Scientist: The target is an RNA-binding domain-containing protein from Streptomyces, possibly just one domain of it.

Target sequence: MVKDLKSALVTLDAQEPGSLLGLRETQWLDAKAAPYQLADPKAVEELAKDVAAFANGGGGIIVIGIATRPEHDEEVLDHIVGLNPAAVNVDQIRKLIRQWITPAPRGVRVGWSGADGERVVFIDVPEQAVGTLFVVLMAILENRQVRSSLHLVDL

Starting design, a 69-residue minibinder: SELLDLIEARIELVEEAIRELVDAYNRVPLSDREIRARIARAIDHLSRIGDVLSEQYFRELAREAARQQ

In silico complex, binder last:
């Protein structure tokens, strides 16, 4: 039975994201029905802010591919939407988290969970060292590097 | 665009200052609450400036994209 961050991660690592259904979003669990649209810098900022909030707190999980429904004052994980594997580039998510959050949170994992047709992506943000402040910075420099030659000396 | 280059240069300076202040903040002992609070306020001020600059940057980027149509 899933009741805390540790047991949720065990379930996700076991490829059983359906065990998260019925849980409510809380200080350690956030669910998104659809992937972040990472071609949009505002969506990248949202991803970074969501991760940094867990890094500045006690850690947490973002699950992408689960729809929620309102129940009283809370959001409950309602059903698996599932993700097209081509719709989410987990390596890109890992890179953006490292680039857009300063300092980079330690030990962040991004992975797939579930079976074909019911697959989700999860972002595991571990608890960070006490007293460490994480800040989201706009990655303007990284945008310039994508559009420019990389033959120049370090910034 | 000359305007985009100018905004980018300002963003780079703000972000570099924030990086230095975050690094400093994270090296100050937890017991030095006044020093940490002063650095945190400086980070907050710079972050607000960065938000304004980023809004200007993306607004100008959208404006240039519209002109190319």
């Amino acid at each position: 039975m899933v009741k805390d961050l540790k047991s949720a991660l065990v379930t996700l690592d076991a490829q059983e994201p359906g065990s998260l259904l019925g849980l409510r979003e809380t200080q350690w669990l956030d669910a998104k029905a659809a992937p972040y649209q990472l071609a949009d810098p505002k969506a990248v900022e949202e991803l970074a802010k969501d991760v940094a909030a867990f890094a500045n707190g006690g850690g947490g999980i973002i699950v992408i591919g689960i729809a929620t429904r309102p129940e009283h004052d809370e959001e409950v994980l309602d059903h698996i939407v599932g993700l097209n594997p081509a719709a989410v580039n987990v390596d890109q998510i890992r890179k953006l988290i490292r680039q857009w959050i300063t300092p980079a949170p330690r030990g962040v994992r991004v992975g797939w969970s579930g079976a074909d047709g019911e697959r989700v992506v999860f972002i595991d943000v571990p608890e960070q060292a006490v007293g460490t402040l994480f800040v989201v910075l706009m990655a303007i420099l990284e945008n310039r590097q994508v559009r420019s030659s990389l033959h120049l000396v370090d910034l | 665009s000359e305007l985009l280059d100018l905004i980018e240069a300002r963003i780079e300076l703000v972000e570099e200052a924030i990086r230095e202040l975050v690094d400093a903040y994270n090296r100050v002992p937890l017991s030095d609450r006044e020093i940490r609070a002063r650095i945190a306020r400086a980070i907050d001020h710079l972050s607000r400036i960065g938000d304004v600059l980023s809004e200007q940057y993306f607004r100008e980027l959208a404006r240039e994209a519209a002109r190319q149509q």

Where is the site?

Colleague: The binder's two helices lie against a largely hydrophobic target loop running from V130 to L141. Target P41, K42, E45, Q99, W100, T102, P103 and R144 border it. All structures and outcomes here are model predictions, untested by experiment. Each candidate is compared with the template, the best design so far.

Scientist: Does the substitution Y25Q give better predicted affinity than the starting design?

Colleague: No, far poorer. Binder Y25, in helix 1, rests against target L133. With glutamine, no reliable binding arrangement emerges, which suggests that this leucine needs a broad, hydrophobic partner.

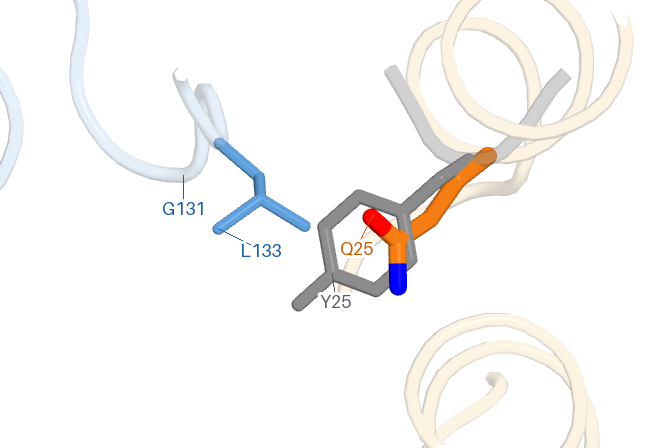
Y25Q overlaid on the earlier pose near target G131 and L133, with the old side chain gray, the new one orange and target residues blue. Dashes in these pictures mark polar contacts in a single prediction; the text goes by what most predictions agree on, which may be fewer bonds.

Scientist: Does R19Q hurt predicted binding?

Colleague: Yes, it does. In helix 1, binder R19 hydrogen-bonds to target T102 and lies against L137. Glutamine only touches T102, probably being too short to do both jobs.

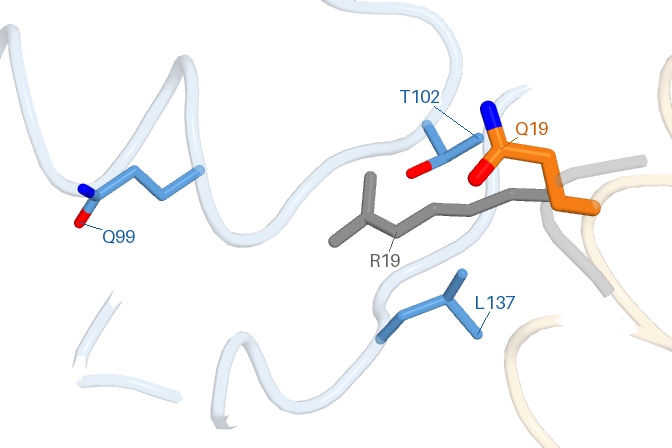
R19Q with target Q99, T102 and L137.

Scientist: Is L30F expected to outperform the template?

Colleague: No, it underperforms. L30, in the loop between the binder's helices, contacts target G131. Phenylalanine reaches V130 as well, but the binder shifts, so the ring may be awkward to accommodate.

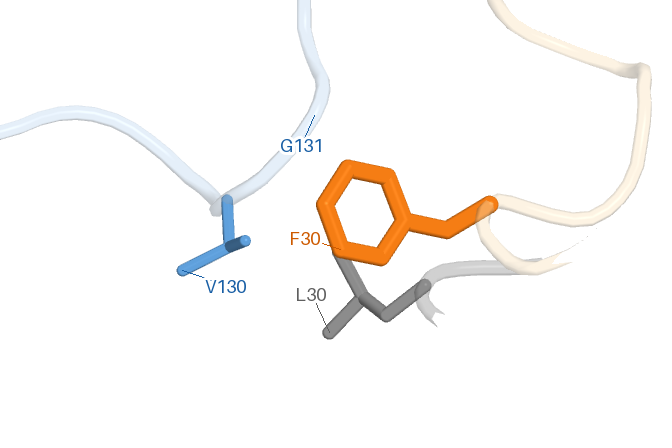
L30F with target V130 and G131.

Scientist: With V28T, does the modelled binder become less sticky?

Colleague: No, stickier, so this becomes the template. Neither residue at this loop position keeps contact with the target. Elsewhere, binder I11 and V14 gain target M138, and I43 gains V135, while I18 loses L137 and F58 loses M138. The more polar threonine may alter how the loop seats the helices, but that is an inference.

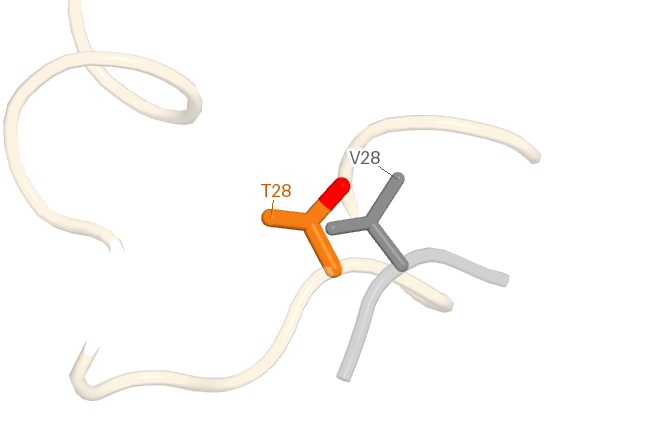
V28T, with no target residue close enough to draw.

Scientist: Is Q69M a predicted improvement?

Colleague: No, roughly equal. The binder's last residue makes no lasting target contact either way, so methionine has nothing to bury itself against.

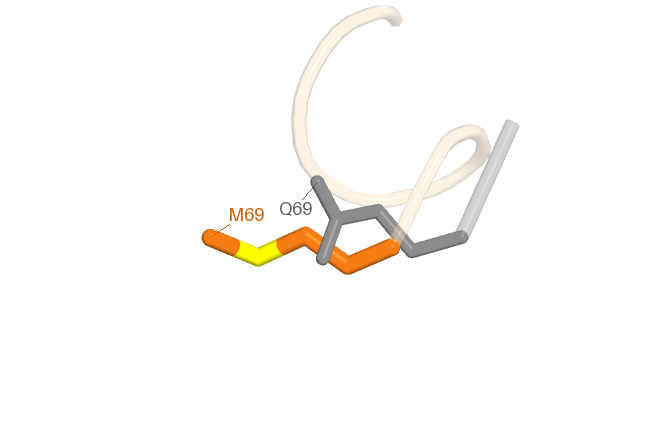
Q69M in overlay, with no target residue nearby.

Scientist: Is predicted binding gained or reduced with L4I?

Colleague: Neither. Both hydrophobic residues stay clear of the target, early in helix 1. Target R144 trades its contact with binder E8 for a salt bridge with E15, to no net benefit.

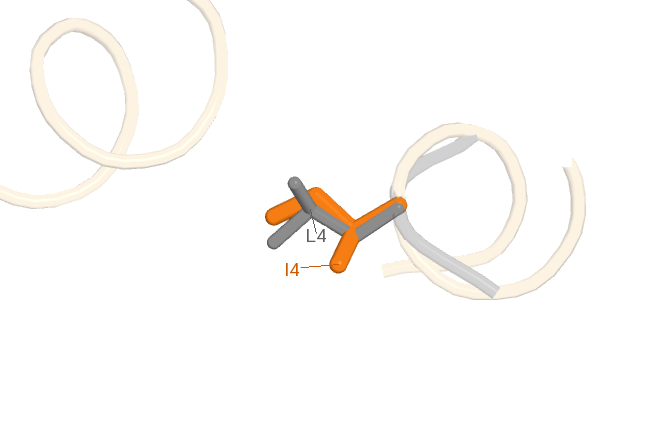
L4I in overlay, with no target residue nearby.

Scientist: Does N26I give better computed affinity?

Colleague: No, poorer. Binder N26, in helix 1, touches target T132 and hydrogen-bonds to the backbone of L133. Isoleucine keeps the touch, but its side chain cannot hydrogen-bond. That loss likely outweighs gains elsewhere, including a bond from binder R19 to target T102.

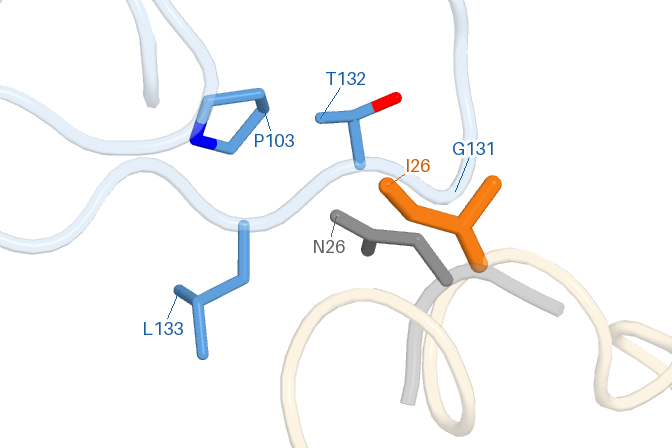
N26I with target P103, G131, T132 and L133.

Scientist: Is L61K predicted to hurt binding?

Colleague: No, it is essentially unchanged. Binder L61, in helix 2, only grazes target R147, and lysine makes no persistent contact. There seems little to lose in this pose.

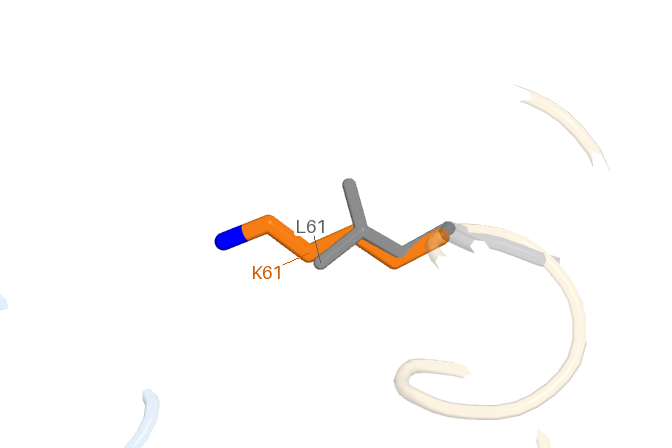
L61K in overlay, with no target residue nearby.

Scientist: Would D51E beat the template in the predictions?

Colleague: No, it is on par. Binder D51, in helix 2, sits near the like-charged target E45, and the longer glutamate preserves that pairing. A new salt bridge from binder E12 to target R144 brings no clear advantage.

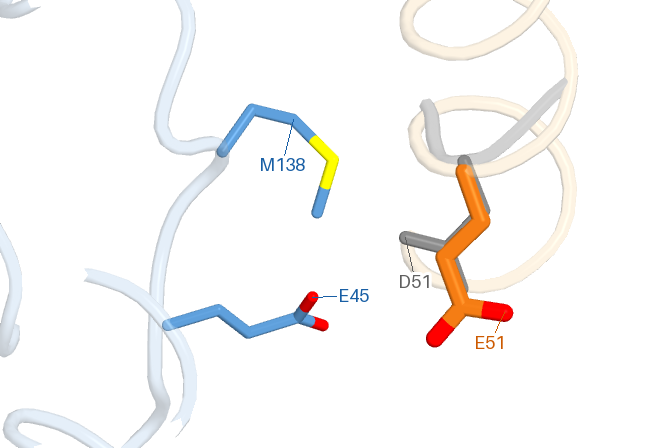
D51E with target E45 and M138.

Scientist: Does F58Y make the modelled binder less sticky?

Colleague: No, stickier, and it joins V28T in the template. In helix 2, binder F58 sits against target P41 and I140. Tyrosine keeps both contacts and adds hydrogen bonds to the backbone of A139 and L141. Its hydroxyl plausibly helps by satisfying exposed polar groups beside a hydrophobic patch. Binder S54 also gains contact with target M138.

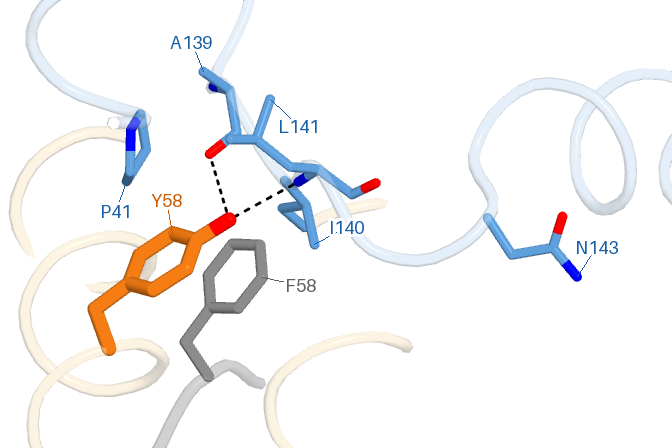
F58Y with target P41, A139, I140, L141 and N143.

Scientist: Is R36A expected to improve on that template?

Colleague: No, it is a step backward. Binder R36 reaches from helix 2 to hydrogen-bond with the backbone of target G131. Alanine has neither the reach nor the donor groups, which likely loosens this end of the interface.

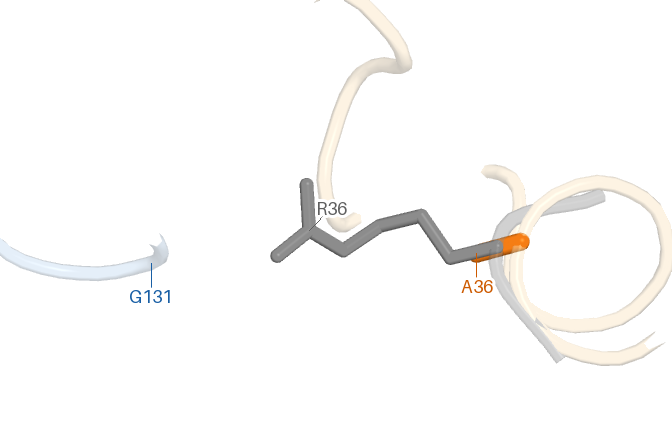
R36A with target G131.

Scientist: Does E8Q gain or lose predicted binding?

Colleague: Neither. Binder E8, in helix 1, forms a salt bridge with target R147, whereas neutral glutamine merely brushes R144. The bridge appears dispensable, perhaps because water competes for such charges.

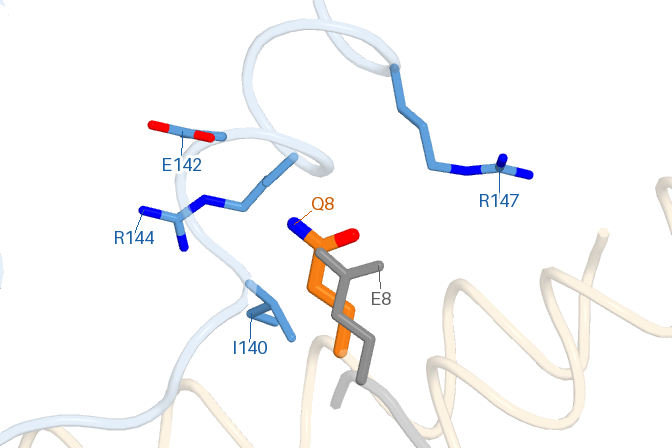
E8Q with target I140, E142, R144 and R147.

Scientist: Does E15I raise predicted affinity?

Colleague: No, it stays about equal. Binder E15, midway along helix 1, lies against target L137 and M138 and forms a salt bridge with R144. Isoleucine keeps the packing without the bridge, so added hydrophobicity brings no net gain.

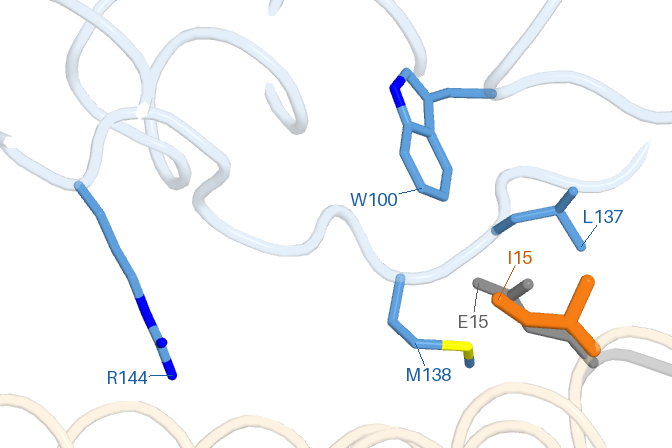
E15I with target W100, L137, M138 and R144.

Scientist: Does E15K hurt computed binding?

Colleague: No, it is essentially unchanged. Lysine also loses the bridge while still lying against target L137 and M138. Since even charge reversal is tolerated, the negative charge seems to matter little.

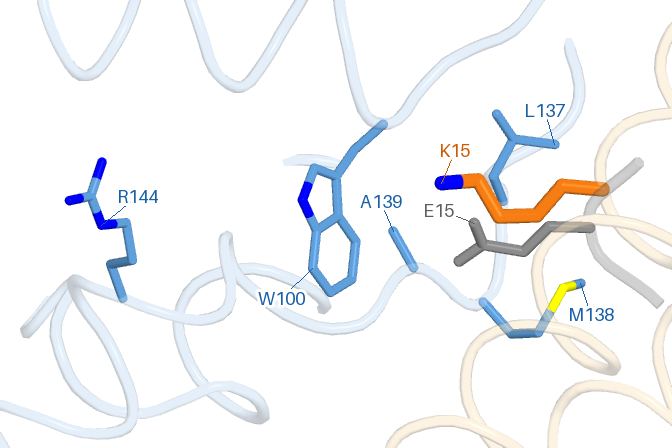
E15K with target W100, L137, M138, A139 and R144.

Scientist: Is Y57L predicted to outperform the template?

Colleague: No, it does worse. Binder Y57, in helix 2, covers target I140. The smaller leucine meets M138 instead, the binder moves, and its R19 and V22 lose target T102. Despite some new contacts, this suggests that the ring helps hold the helices in register.

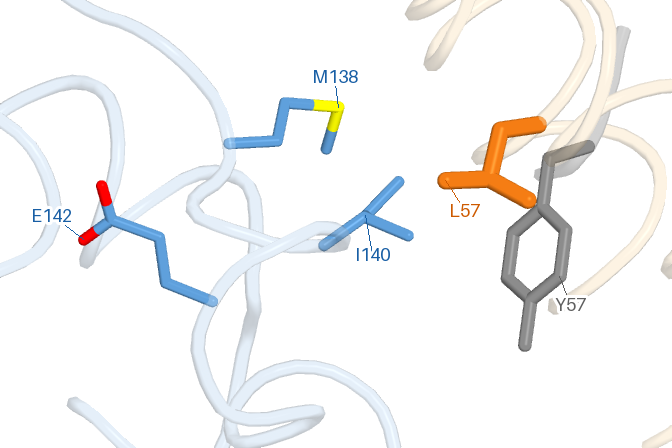
Y57L with target M138, I140 and E142.

Scientist: With E15N, is the modelled binder less sticky?

Colleague: No, stickier, and the template takes it on. Asparagine gives up the salt bridge with target R144 and the packing against M138, keeps L137, and hydrogen-bonds to the backbone of M138. Isoleucine and lysine make no such bond, so a short amide may suit this spot.

The binder also resettles: its L4 and D5 engage target R144, E8 meets I140, and D51 moves away from target E45, while Y58 loses its bond to A139. The benefit may come from this whole rearrangement.

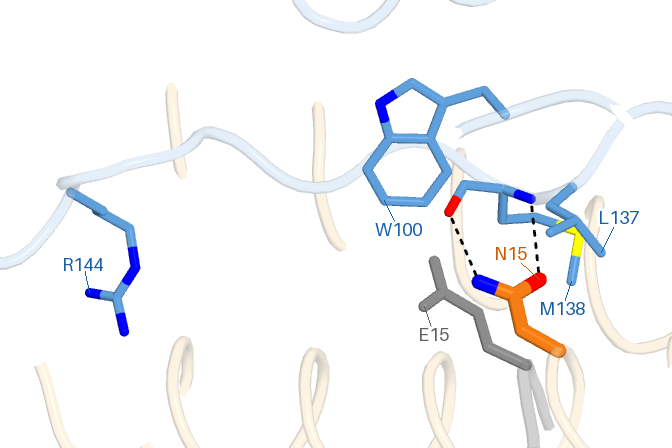
E15N with target W100, L137, M138 and R144.

Scientist: Is Y58Q a predicted improvement?

Colleague: No, roughly equal. In the new pose, binder Y58 contacts target P41 and K42 and hydrogen-bonds to E45. Glutamine keeps only K42, and the contacts don't explain why that costs so little. Tyrosine's earlier advantage may depend on the pose.

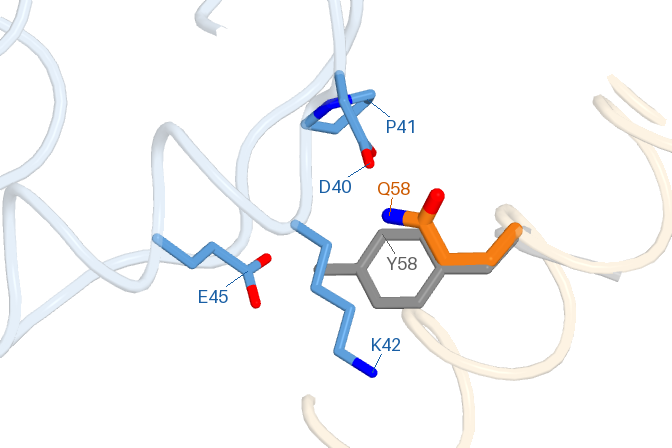
Y58Q with target D40, P41, K42 and E45.

Scientist: Is computed binding gained or reduced with L4A?

Colleague: Neither. Binder L4 now touches target R144; alanine loses that contact, and the neighbouring D5 loses its salt bridge. Binder Y58 regains backbone bonds to target A139 and L141, which may compensate.

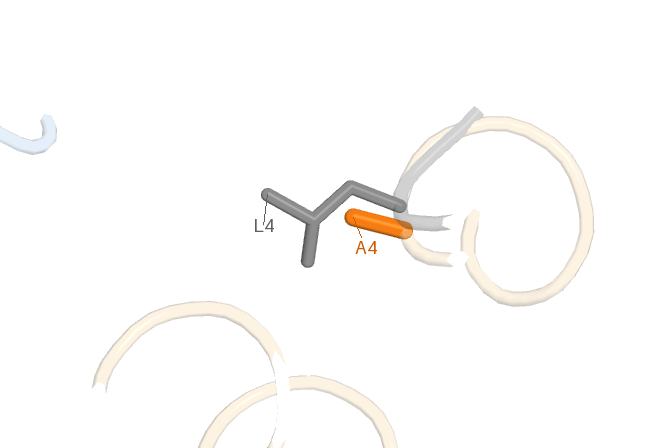
L4A in overlay, with no target residue nearby.

Scientist: Does I43F give better predicted affinity?

Colleague: No, poorer. Binder I43, in helix 2, nestles against target V135. Phenylalanine loses that contact and only skims L133, suggesting that the rigid ring fits poorly where the branched chain sits.

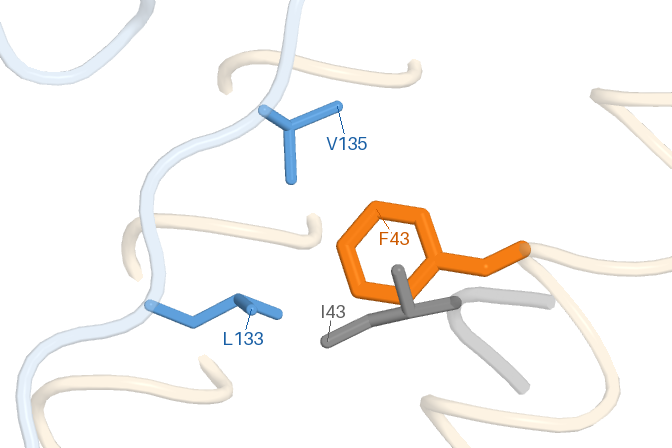
I43F with target L133 and V135.

Scientist: Which design comes out best overall?

Colleague: V28T/F58Y/E15N, predicted to bind far better than the start, with a confidently modelled interface.

Final sequence: SELLDLIEARIELVNEAIRELVDAYNRTPLSDREIRARIARAIDHLSRIGDVLSEQYYRELAREAARQQ

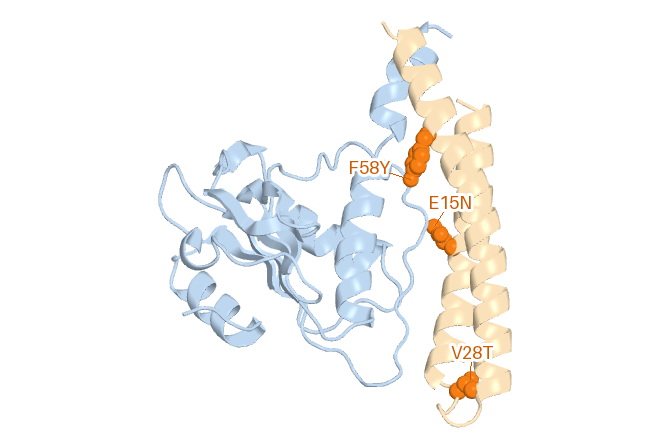
The final complex, with the target pale blue, the binder pale orange and side chains that differ from the start as orange spheres.

Scientist: What does this target want from a binder?

Colleague: The predictions favor hydrophobic cover along the target loop: aromatic Y25 on target L133, aromatic Y57 on I140, and branched I43 on V135. Binder I11, V14, I18 and V22 extend that cover, though no candidate varies them.

They also favor polar side chains that reach the loop's backbone: binder N15 to target M138, N26 to L133, and R36 to G131. A long R19 spans target T102 and L137. Threonine is preferred to valine at binder position 28, apparently indirectly, and tyrosine to phenylalanine at 58, although glutamine serves about equally there in the final pose.

Avoid replacing the rings at binder positions 25 and 57 with smaller side chains, shortening R19 or R36, removing the amide at 26, or putting phenylalanine at 30 or 43. The substitutions at 4, 8, 51, 61 and 69 make little predicted difference, and salt bridges at the rim appear to count for less than close packing and backbone hydrogen bonds.